The target is a peroxiredoxin from Lishizhenia.

Target sequence: MKIGEKLPNLKLKTHQETFIYTLSLIGESNLLFVVQGKEEGVEKLLLENFDALVNENIEVYIINQTSPQENLELQRSKGWPFTFISDTKKELLRALGAKKSLLNTKPATIFLLGMDGSLQKSWKNEEFDITELLAV

Starting minibinder: MEEWKIYLARDKKGEVSLVLEYPNGRRYIRAPDGSWSYLRSEDFKELIENSEVLEITIKTDEGSWKKMRERGLKILEEYLR

Here is the predicted structure of the unmutated complex.
């Protein structure tokens, strides 16, 4: 995905065994897609800043290829408020332009989409700087 | 001062969901299975219309909210077990 390109409508499966369409996410919030990395550093940072992210109208989605049930168990054990997407067929990853080599990276690969579903920014092979989202 | 809200919603089967609402109207739900997710406005309307609801309003500042949220949700989760 190039800057300004829009995310196509995809059917995504959540940790709750429910389906969401990417088109239904457009218009409510800015979307932060986190391709789950090797370490939990990004998740901890996002959790610490959760109230600020909500205030900035940013919704976080964690993308991996782990089953919905395993993601649910992980979420409960960690106390994370983030929606997990089990992208086992890589439909979301391919749409983002995230190749297999972007899974479990250090640092994690992150995409920010605007409320219109267009790519605004990505962090690939670089440390995520949350202040770029919370620059108020 | 801003207002956060907590909803306890009991469905027809007696299962309870917990909804956390931020001052800007964004909501997060803890489903009966203990999992959390973002709660979209249409889903919130459906939940409320089909449940017995207790609404709790919390008026505080942002710094105090974080402490109250962490402590209060822990207490509520123990009560709901």
């Amino acid at each position: 995905m190039k800057i300004g390109e829009k995310l196509p409508n995809l059917k995504l499966k959540t940790h709750q065994e429910t389906f969401i369409y990417t088109l239904s996410l457009i218009g409510e919030s800015n979307l932060l897609f986190v391709v789950q990395g090797k370490e939990e550093g990004v998740e901890k940072l996002l959790l610490e800043n959760f109230d600020a992210l909500v205030n900035e109208n940013i919704e976080v989605y964690i993308i991996n290829q782990t089953s919905p049930q395993e993601n649910l168990e992980l979420q409960r054990s960690k106390g994370w408020p983030f929606t997990f997407i089990s992208d086992t067929k890589k439909e979301l990853l391919r749409a983002l332009g995230a190749k297999k080599s972007l899974l479990n990276t250090k640092p994690a690969t992150i995409f920010l989409l605007g409320m219109d579903g267009s790519l605004q920014k990505s962090w690939k092979n670089e440390e995520f700087d949350i202040t770029e989202l919370l620059a108020v | 001062m801003e207002e956060w809200k907590i909803y306890l919603a009991r469905d027809k089967k007696g299962e309870v969901s917990l909804v956390l609402e931020y001052p800007n109207g964004r909501r997060y739900i803890r489903a009966p299975d203990g999992s959390w997710s973002y709660l979209r406005s249409e889903d919130f309307k459906e939940l409320i219309e089909n449940s017995e609801v207790l609404e709790i309003t919390i008026k505080t500042d942002e710094g105090s909210w974080k402490k109250m949220r962490e402590r209060g949700l822990k207490i509520l989760e123990e009560y709901l077990r």

All structures and effects on binding described here were computed from a predicted interface rather than measured.

The first step, S37Q/S41M, scored far below the starting design, which remained the reference. Binder S37, on strand 4, had hydrogen-bonded to target Q16, while S41, in helix 1, had grazed target E28. The mutant could not be placed reliably on the target, so its contacts offered no explanation.

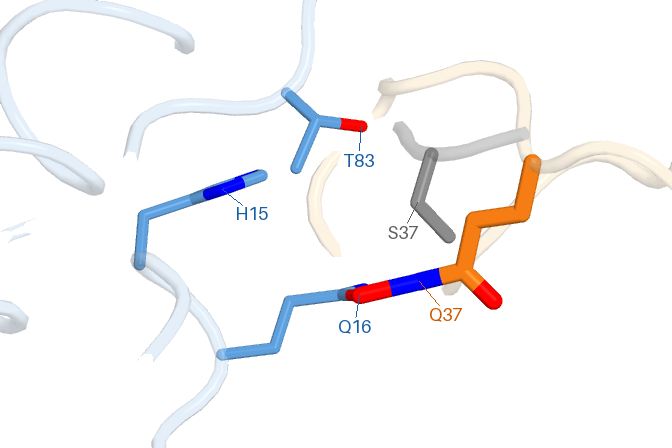
S37Q near target H15, Q16 and T83, with the old side chain in gray, the new one in orange and target residues in blue. The close-ups each come from a single predicted structure, whose polar contacts are dashed; only those that persist from model to model count as bonds in the text.

P32R/D33N/S37A was computed to be unfavorable. Binder loop position 32 made no lasting contact in either form, and N33 kept the backbone hydrogen bond to target R76. A37, lacking a hydroxyl, lost the bond to target Q16, and binder S35 stopped resting against target L72. These losses may have loosened strand 4, though no single mutation could be blamed.

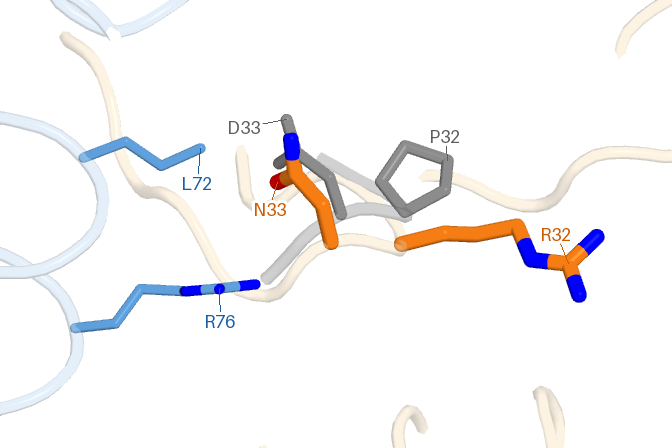
D33N and P32R, with target L72 and R76.

R40N/E62Y ranked far worse. Both mutations replaced loop residues that had reached the target: R40 had bonded to the backbone of target S24 and lain against target E28, and E62 had hydrogen-bonded to target N55. No dependable arrangement of the complex emerged, leaving open which replacement mattered more.

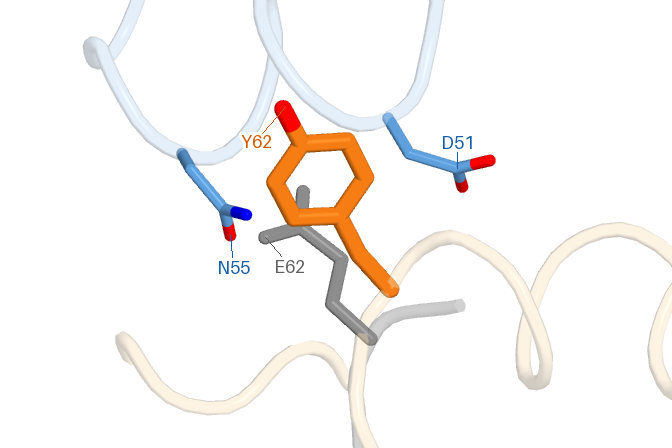
E62Y, with target D51 and N55.

Y22N/R40S/R69F was predicted to destabilize the complex. On strand 2, Y22 had covered target F50, D51 and V54 and hydrogen-bonded to D51, whereas the smaller asparagine only brushed V54. S40 lost the arginine's contacts. In helix 2, F69 exchanged a salt bridge with target D51 for packing against target F50 and P81. That new nonpolar contact apparently did not make up for the losses.

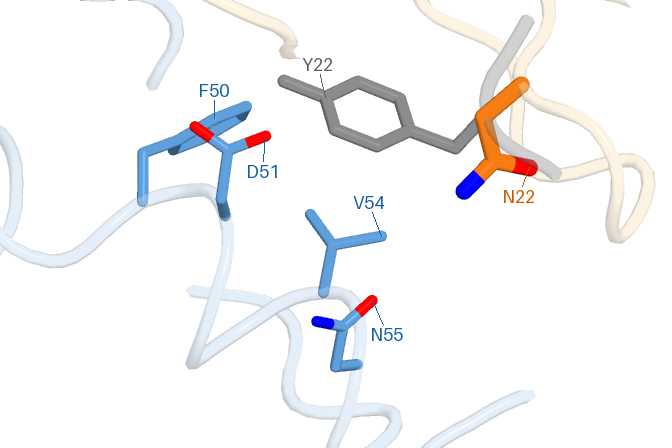
Y22N, with target F50, D51, V54 and N55.

With S51N/I75L, computed binding went up, and this design became the reference. Neither loop position 51 nor position 75 in helix 2 held the target before or after, so the effect was presumably indirect. Binder R40 gained a salt bridge with target E59 and contact with target L25, and the backbone of binder S41 bonded to target E28. Meanwhile, binder Y22 let go of target F50, and binder Y28 of target E59.

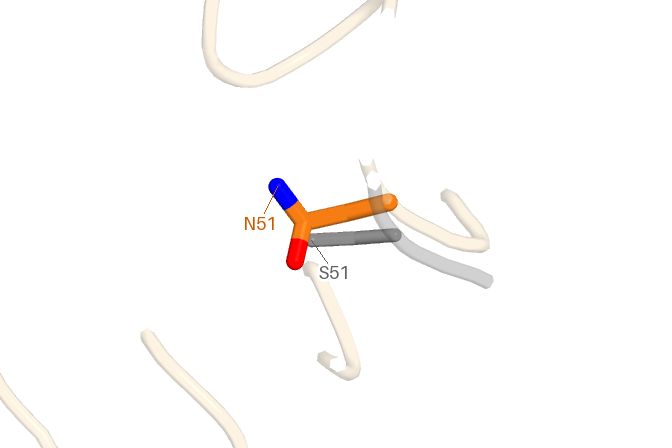
S51N, with no target residue near enough to be drawn.

A31L/S35Y scored far below the new reference. On strand 4, the small S35 had bonded to target Q16 and fitted against target L72; tyrosine lay against target R76 instead. L31, like the alanine, only skimmed target Q16. Binder W36 lost its backbone hydrogen bonds to target H15 and Q75, and binder S37 its bond to target Q16, suggesting that the added bulk pushed the strand away.

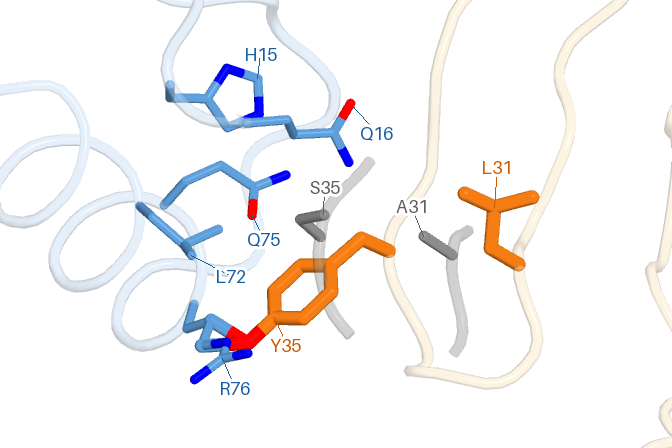
S35Y and A31L, with target H15, Q16, L72, Q75 and R76.

The next step, R26K/S37A, ranked level with the reference and was not kept. On strand 3, lysine preserved the arginine's bond to the backbone of target E28 and its contact with target V54. It gave up a salt bridge with E28 but bonded to target S29 and N57. A37 again lost the bond to target Q16, which was evidently either dispensable or compensated for here.

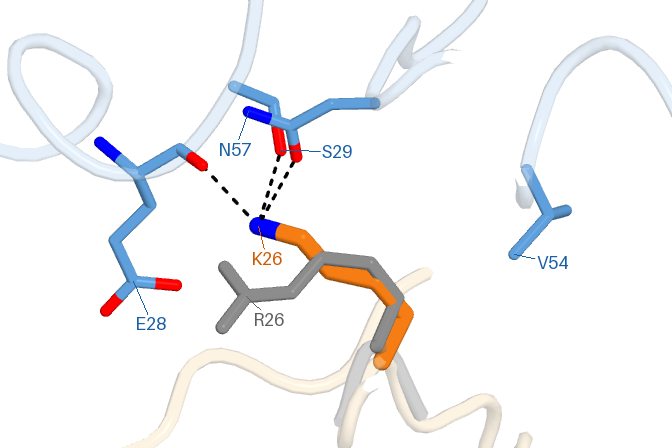
R26K, with target E28, S29, V54 and N57.

D33Y/S37H was predicted to stabilize the complex and was carried forward. Y33 retained the hydrogen bond to target R76, which used the binder's backbone and so needed no particular side chain. H37 lay against target Q16 where serine had hydrogen-bonded, and binder R26 gained contacts with target S29 and N57. The broader surface of histidine may have helped, but its share was not isolated.

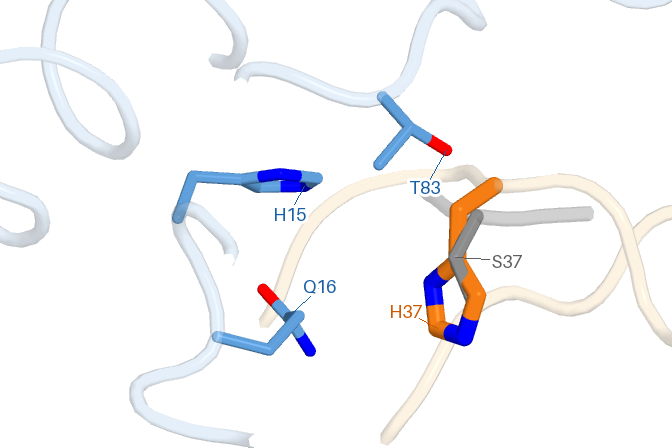
S37H, with target H15, Q16 and T83.

H37S/K66E left computed binding about unchanged, and the reference stood. Serine recovered its hydrogen bond to target Q16, and binder W36 regained its backbone bond to target H15 while leaving target P81. Position 66, in helix 2, made no stable contact with either charge. Serine and histidine thus appeared to be comparable partners for target Q16, unless K66E masked a difference.

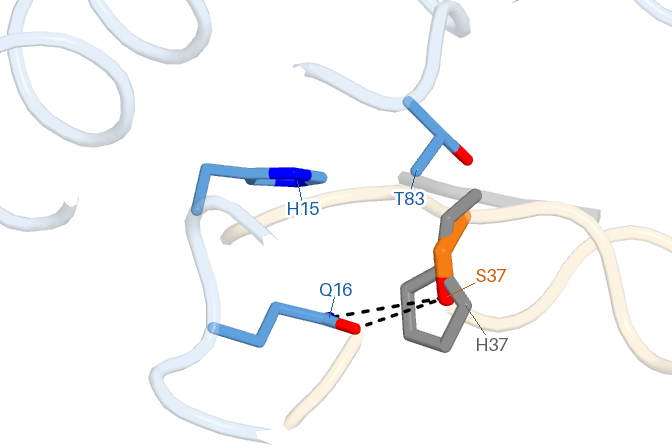
H37S, with target H15, Q16 and T83.

I29L/Y33D/K66E scored above the reference and replaced it. Positions 29, on strand 3, and 66 had no persistent target contact, and the restored D33 kept the backbone bond to target R76. The changes lay elsewhere: binder Y22, S35 and W36 regained contacts with target F50, L72 and H15, respectively, while S35 left target R76 and W36 left target P81. A subtle reseating of the binder seemed the likeliest cause.

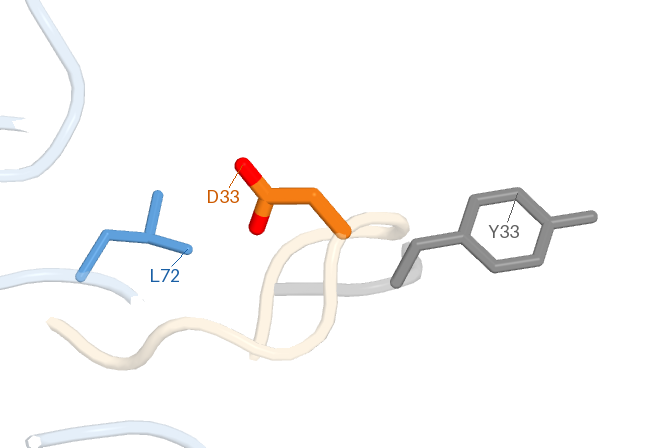
Y33D, with target L72.

Y28F/Y38N/R40K ranked worse. On strand 3, F28 still covered target F50 and V54 but had no hydroxyl to bond to target E59. On strand 4, N38 lost the tyrosine's hold on target E28 and bonded to target T83. K40 added a salt bridge with target E59 and a bond to the backbone of target L25. One reading is that these new polar links could not replace two tyrosines that each combined packing with a bond to a glutamate.

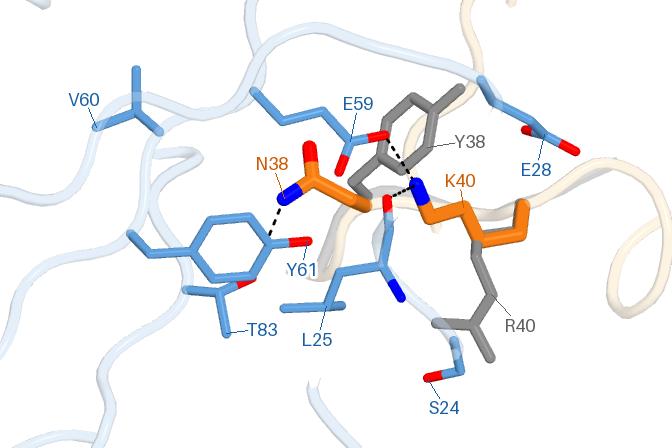
R40K and Y38N, with target residues including L25, E28, E59 and T83.

Computed binding went down with S35T/H37F. Threonine preserved the serine's contacts with target Q16 and L72 and also met target H15. H37 had by now both packed against and hydrogen-bonded to target Q16, whereas phenylalanine, with no polar ring atoms, merely grazed target T83. Binder W36 also lost its backbone bond to target H15. Either the nonpolar ring or the branched threonine may have disturbed the strand's fit.

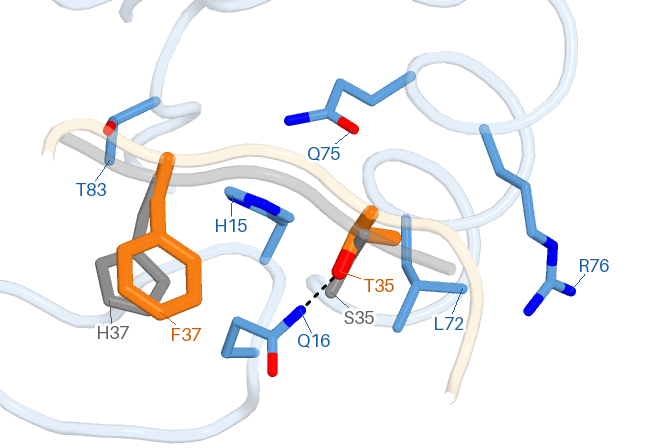
S35T and H37F, with target residues including H15, Q16, L72 and T83.

N24Y/S41Y was computed to be strongly unfavorable. Loop residue N24 had hydrogen-bonded to the backbone of target V54, and S41 had held target E28 through both backbone and side chain. Y24 found no lasting partner, Y41 hardly reached E28, and binder R26 lost its bonds to target E28 and S29. Short polar side chains seemed to fit these close contacts better than large rings.

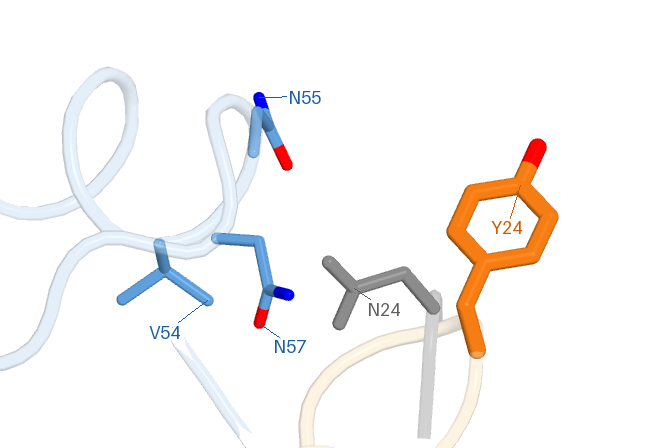
N24Y, with target V54, N55 and N57.

R26A/D33E/S35G scored on a par with the reference and was set aside. Alanine shed the arginine's contacts with target E28, S29, N57 and E59, keeping only a faint touch on target V54. E33 maintained the backbone bond to target R76, and G35 used its own backbone to reach target Q16. The extensive network of R26 thus looked less important than it had seemed, perhaps because binder R40 took over the salt bridge with target E59.

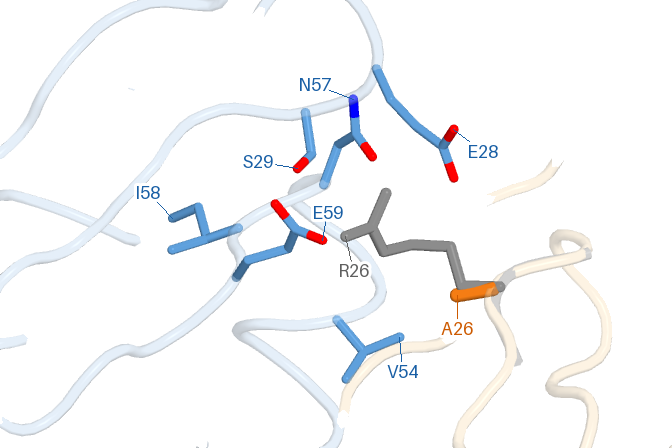
R26A, with target E28, S29, V54, N57, I58 and E59.

W4N/R26N/S41H was predicted to destabilize the complex. N26 retained contact with target V54 and N57 but lost the arginine's other links. H41 kept the backbone bond to target E28, replacing the serine's side-chain bond with packing. On strand 1, W4 had scarcely touched target D51, and N4 made no regular contact. Since alanine had been tolerated at 26, the cost may have come from position 41 or from a role of W4 in the binder's own fold.

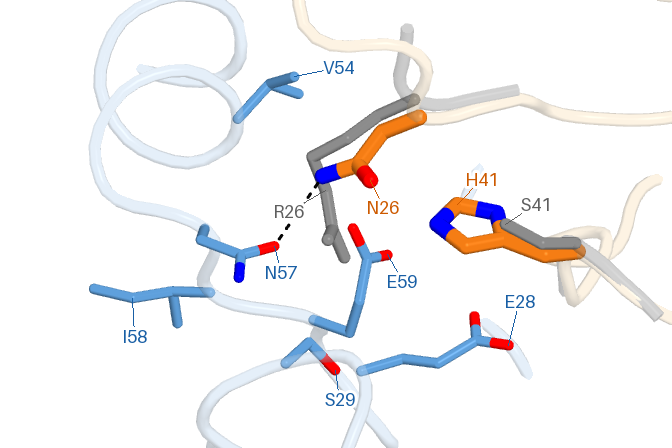
R26N and S41H, with target E28, S29, V54, N57, I58 and E59.

Y22L/A31F/Y38Q ranked far worse. It removed the tyrosine lying across target F50, D51 and V54 and the one spanning target E28 and E59, while enlarging a small strand 3 residue near target Q16. The prediction gave no trustworthy placement, so lost aromatic contacts and crowding both remained conjectures.

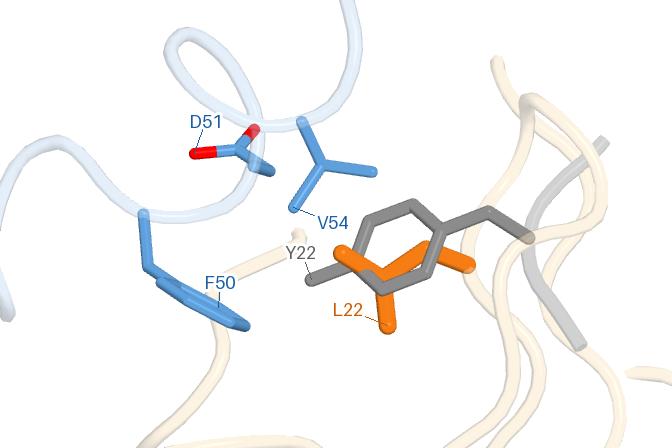
Y22L, with target F50, D51 and V54.

L39N/R40W/S64H scored below the reference. Among these loop positions, N39 lost a marginal contact with target E28, W40 lay against target L25 as well as E28, and H64, like the serine, only brushed target D51. The contacts did not clearly explain the decline, although removing a positive charge beside a target glutamate may have contributed.

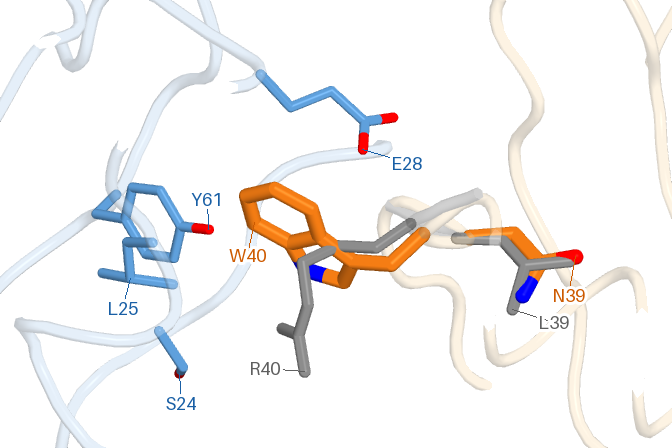
R40W and L39N, with target S24, L25, E28 and Y61.

The best design overall was the reference established by I29L/Y33D/K66E. It differed from the start by I29L/S37H/S51N/K66E/I75L, ranked far better, and had a confidently predicted interface.

Final sequence: MEEWKIYLARDKKGEVSLVLEYPNGRRYLRAPDGSWHYLRSEDFKELIENNEVLEITIKTDEGSWEKMRERGLKLLEEYLR

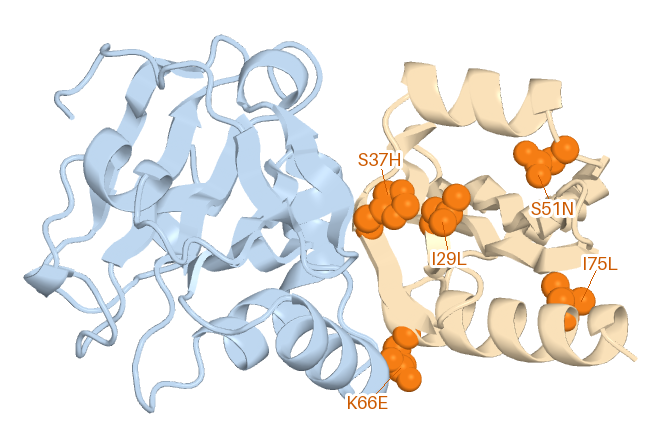
The final complex, with the target in pale blue, the binder in pale orange and side chains that differ from the start as orange spheres.

The predictions favored a binder that meets this target's mixed nonpolar and acidic surface with tyrosines. Binder Y22 and Y28 covered target F50 and V54 while bonding to target D51 and E59, and binder Y38 spanned target E28 and E59. Binder W65, never mutated, added packing against target F50 and P81. Around these, the predictions favored short hydrogen-bonding residues at binder positions 24 and 41, and arginine at 40. Near target H15 and Q16, they favored alanine at 31, serine or glycine at 35, and histidine or serine at 37, probably leaving room for the backbone bonds of binder W36. Positions 26 and 33 accepted more variety.

The changes to avoid were replacing those tyrosines or R40, and adding bulk at 24, 31, 35 or 41, although each preference was inferred from mutations made in combination. Of the retained mutations, only S37H directly engaged the target, so predicted binding also appeared to depend on positions away from the interface.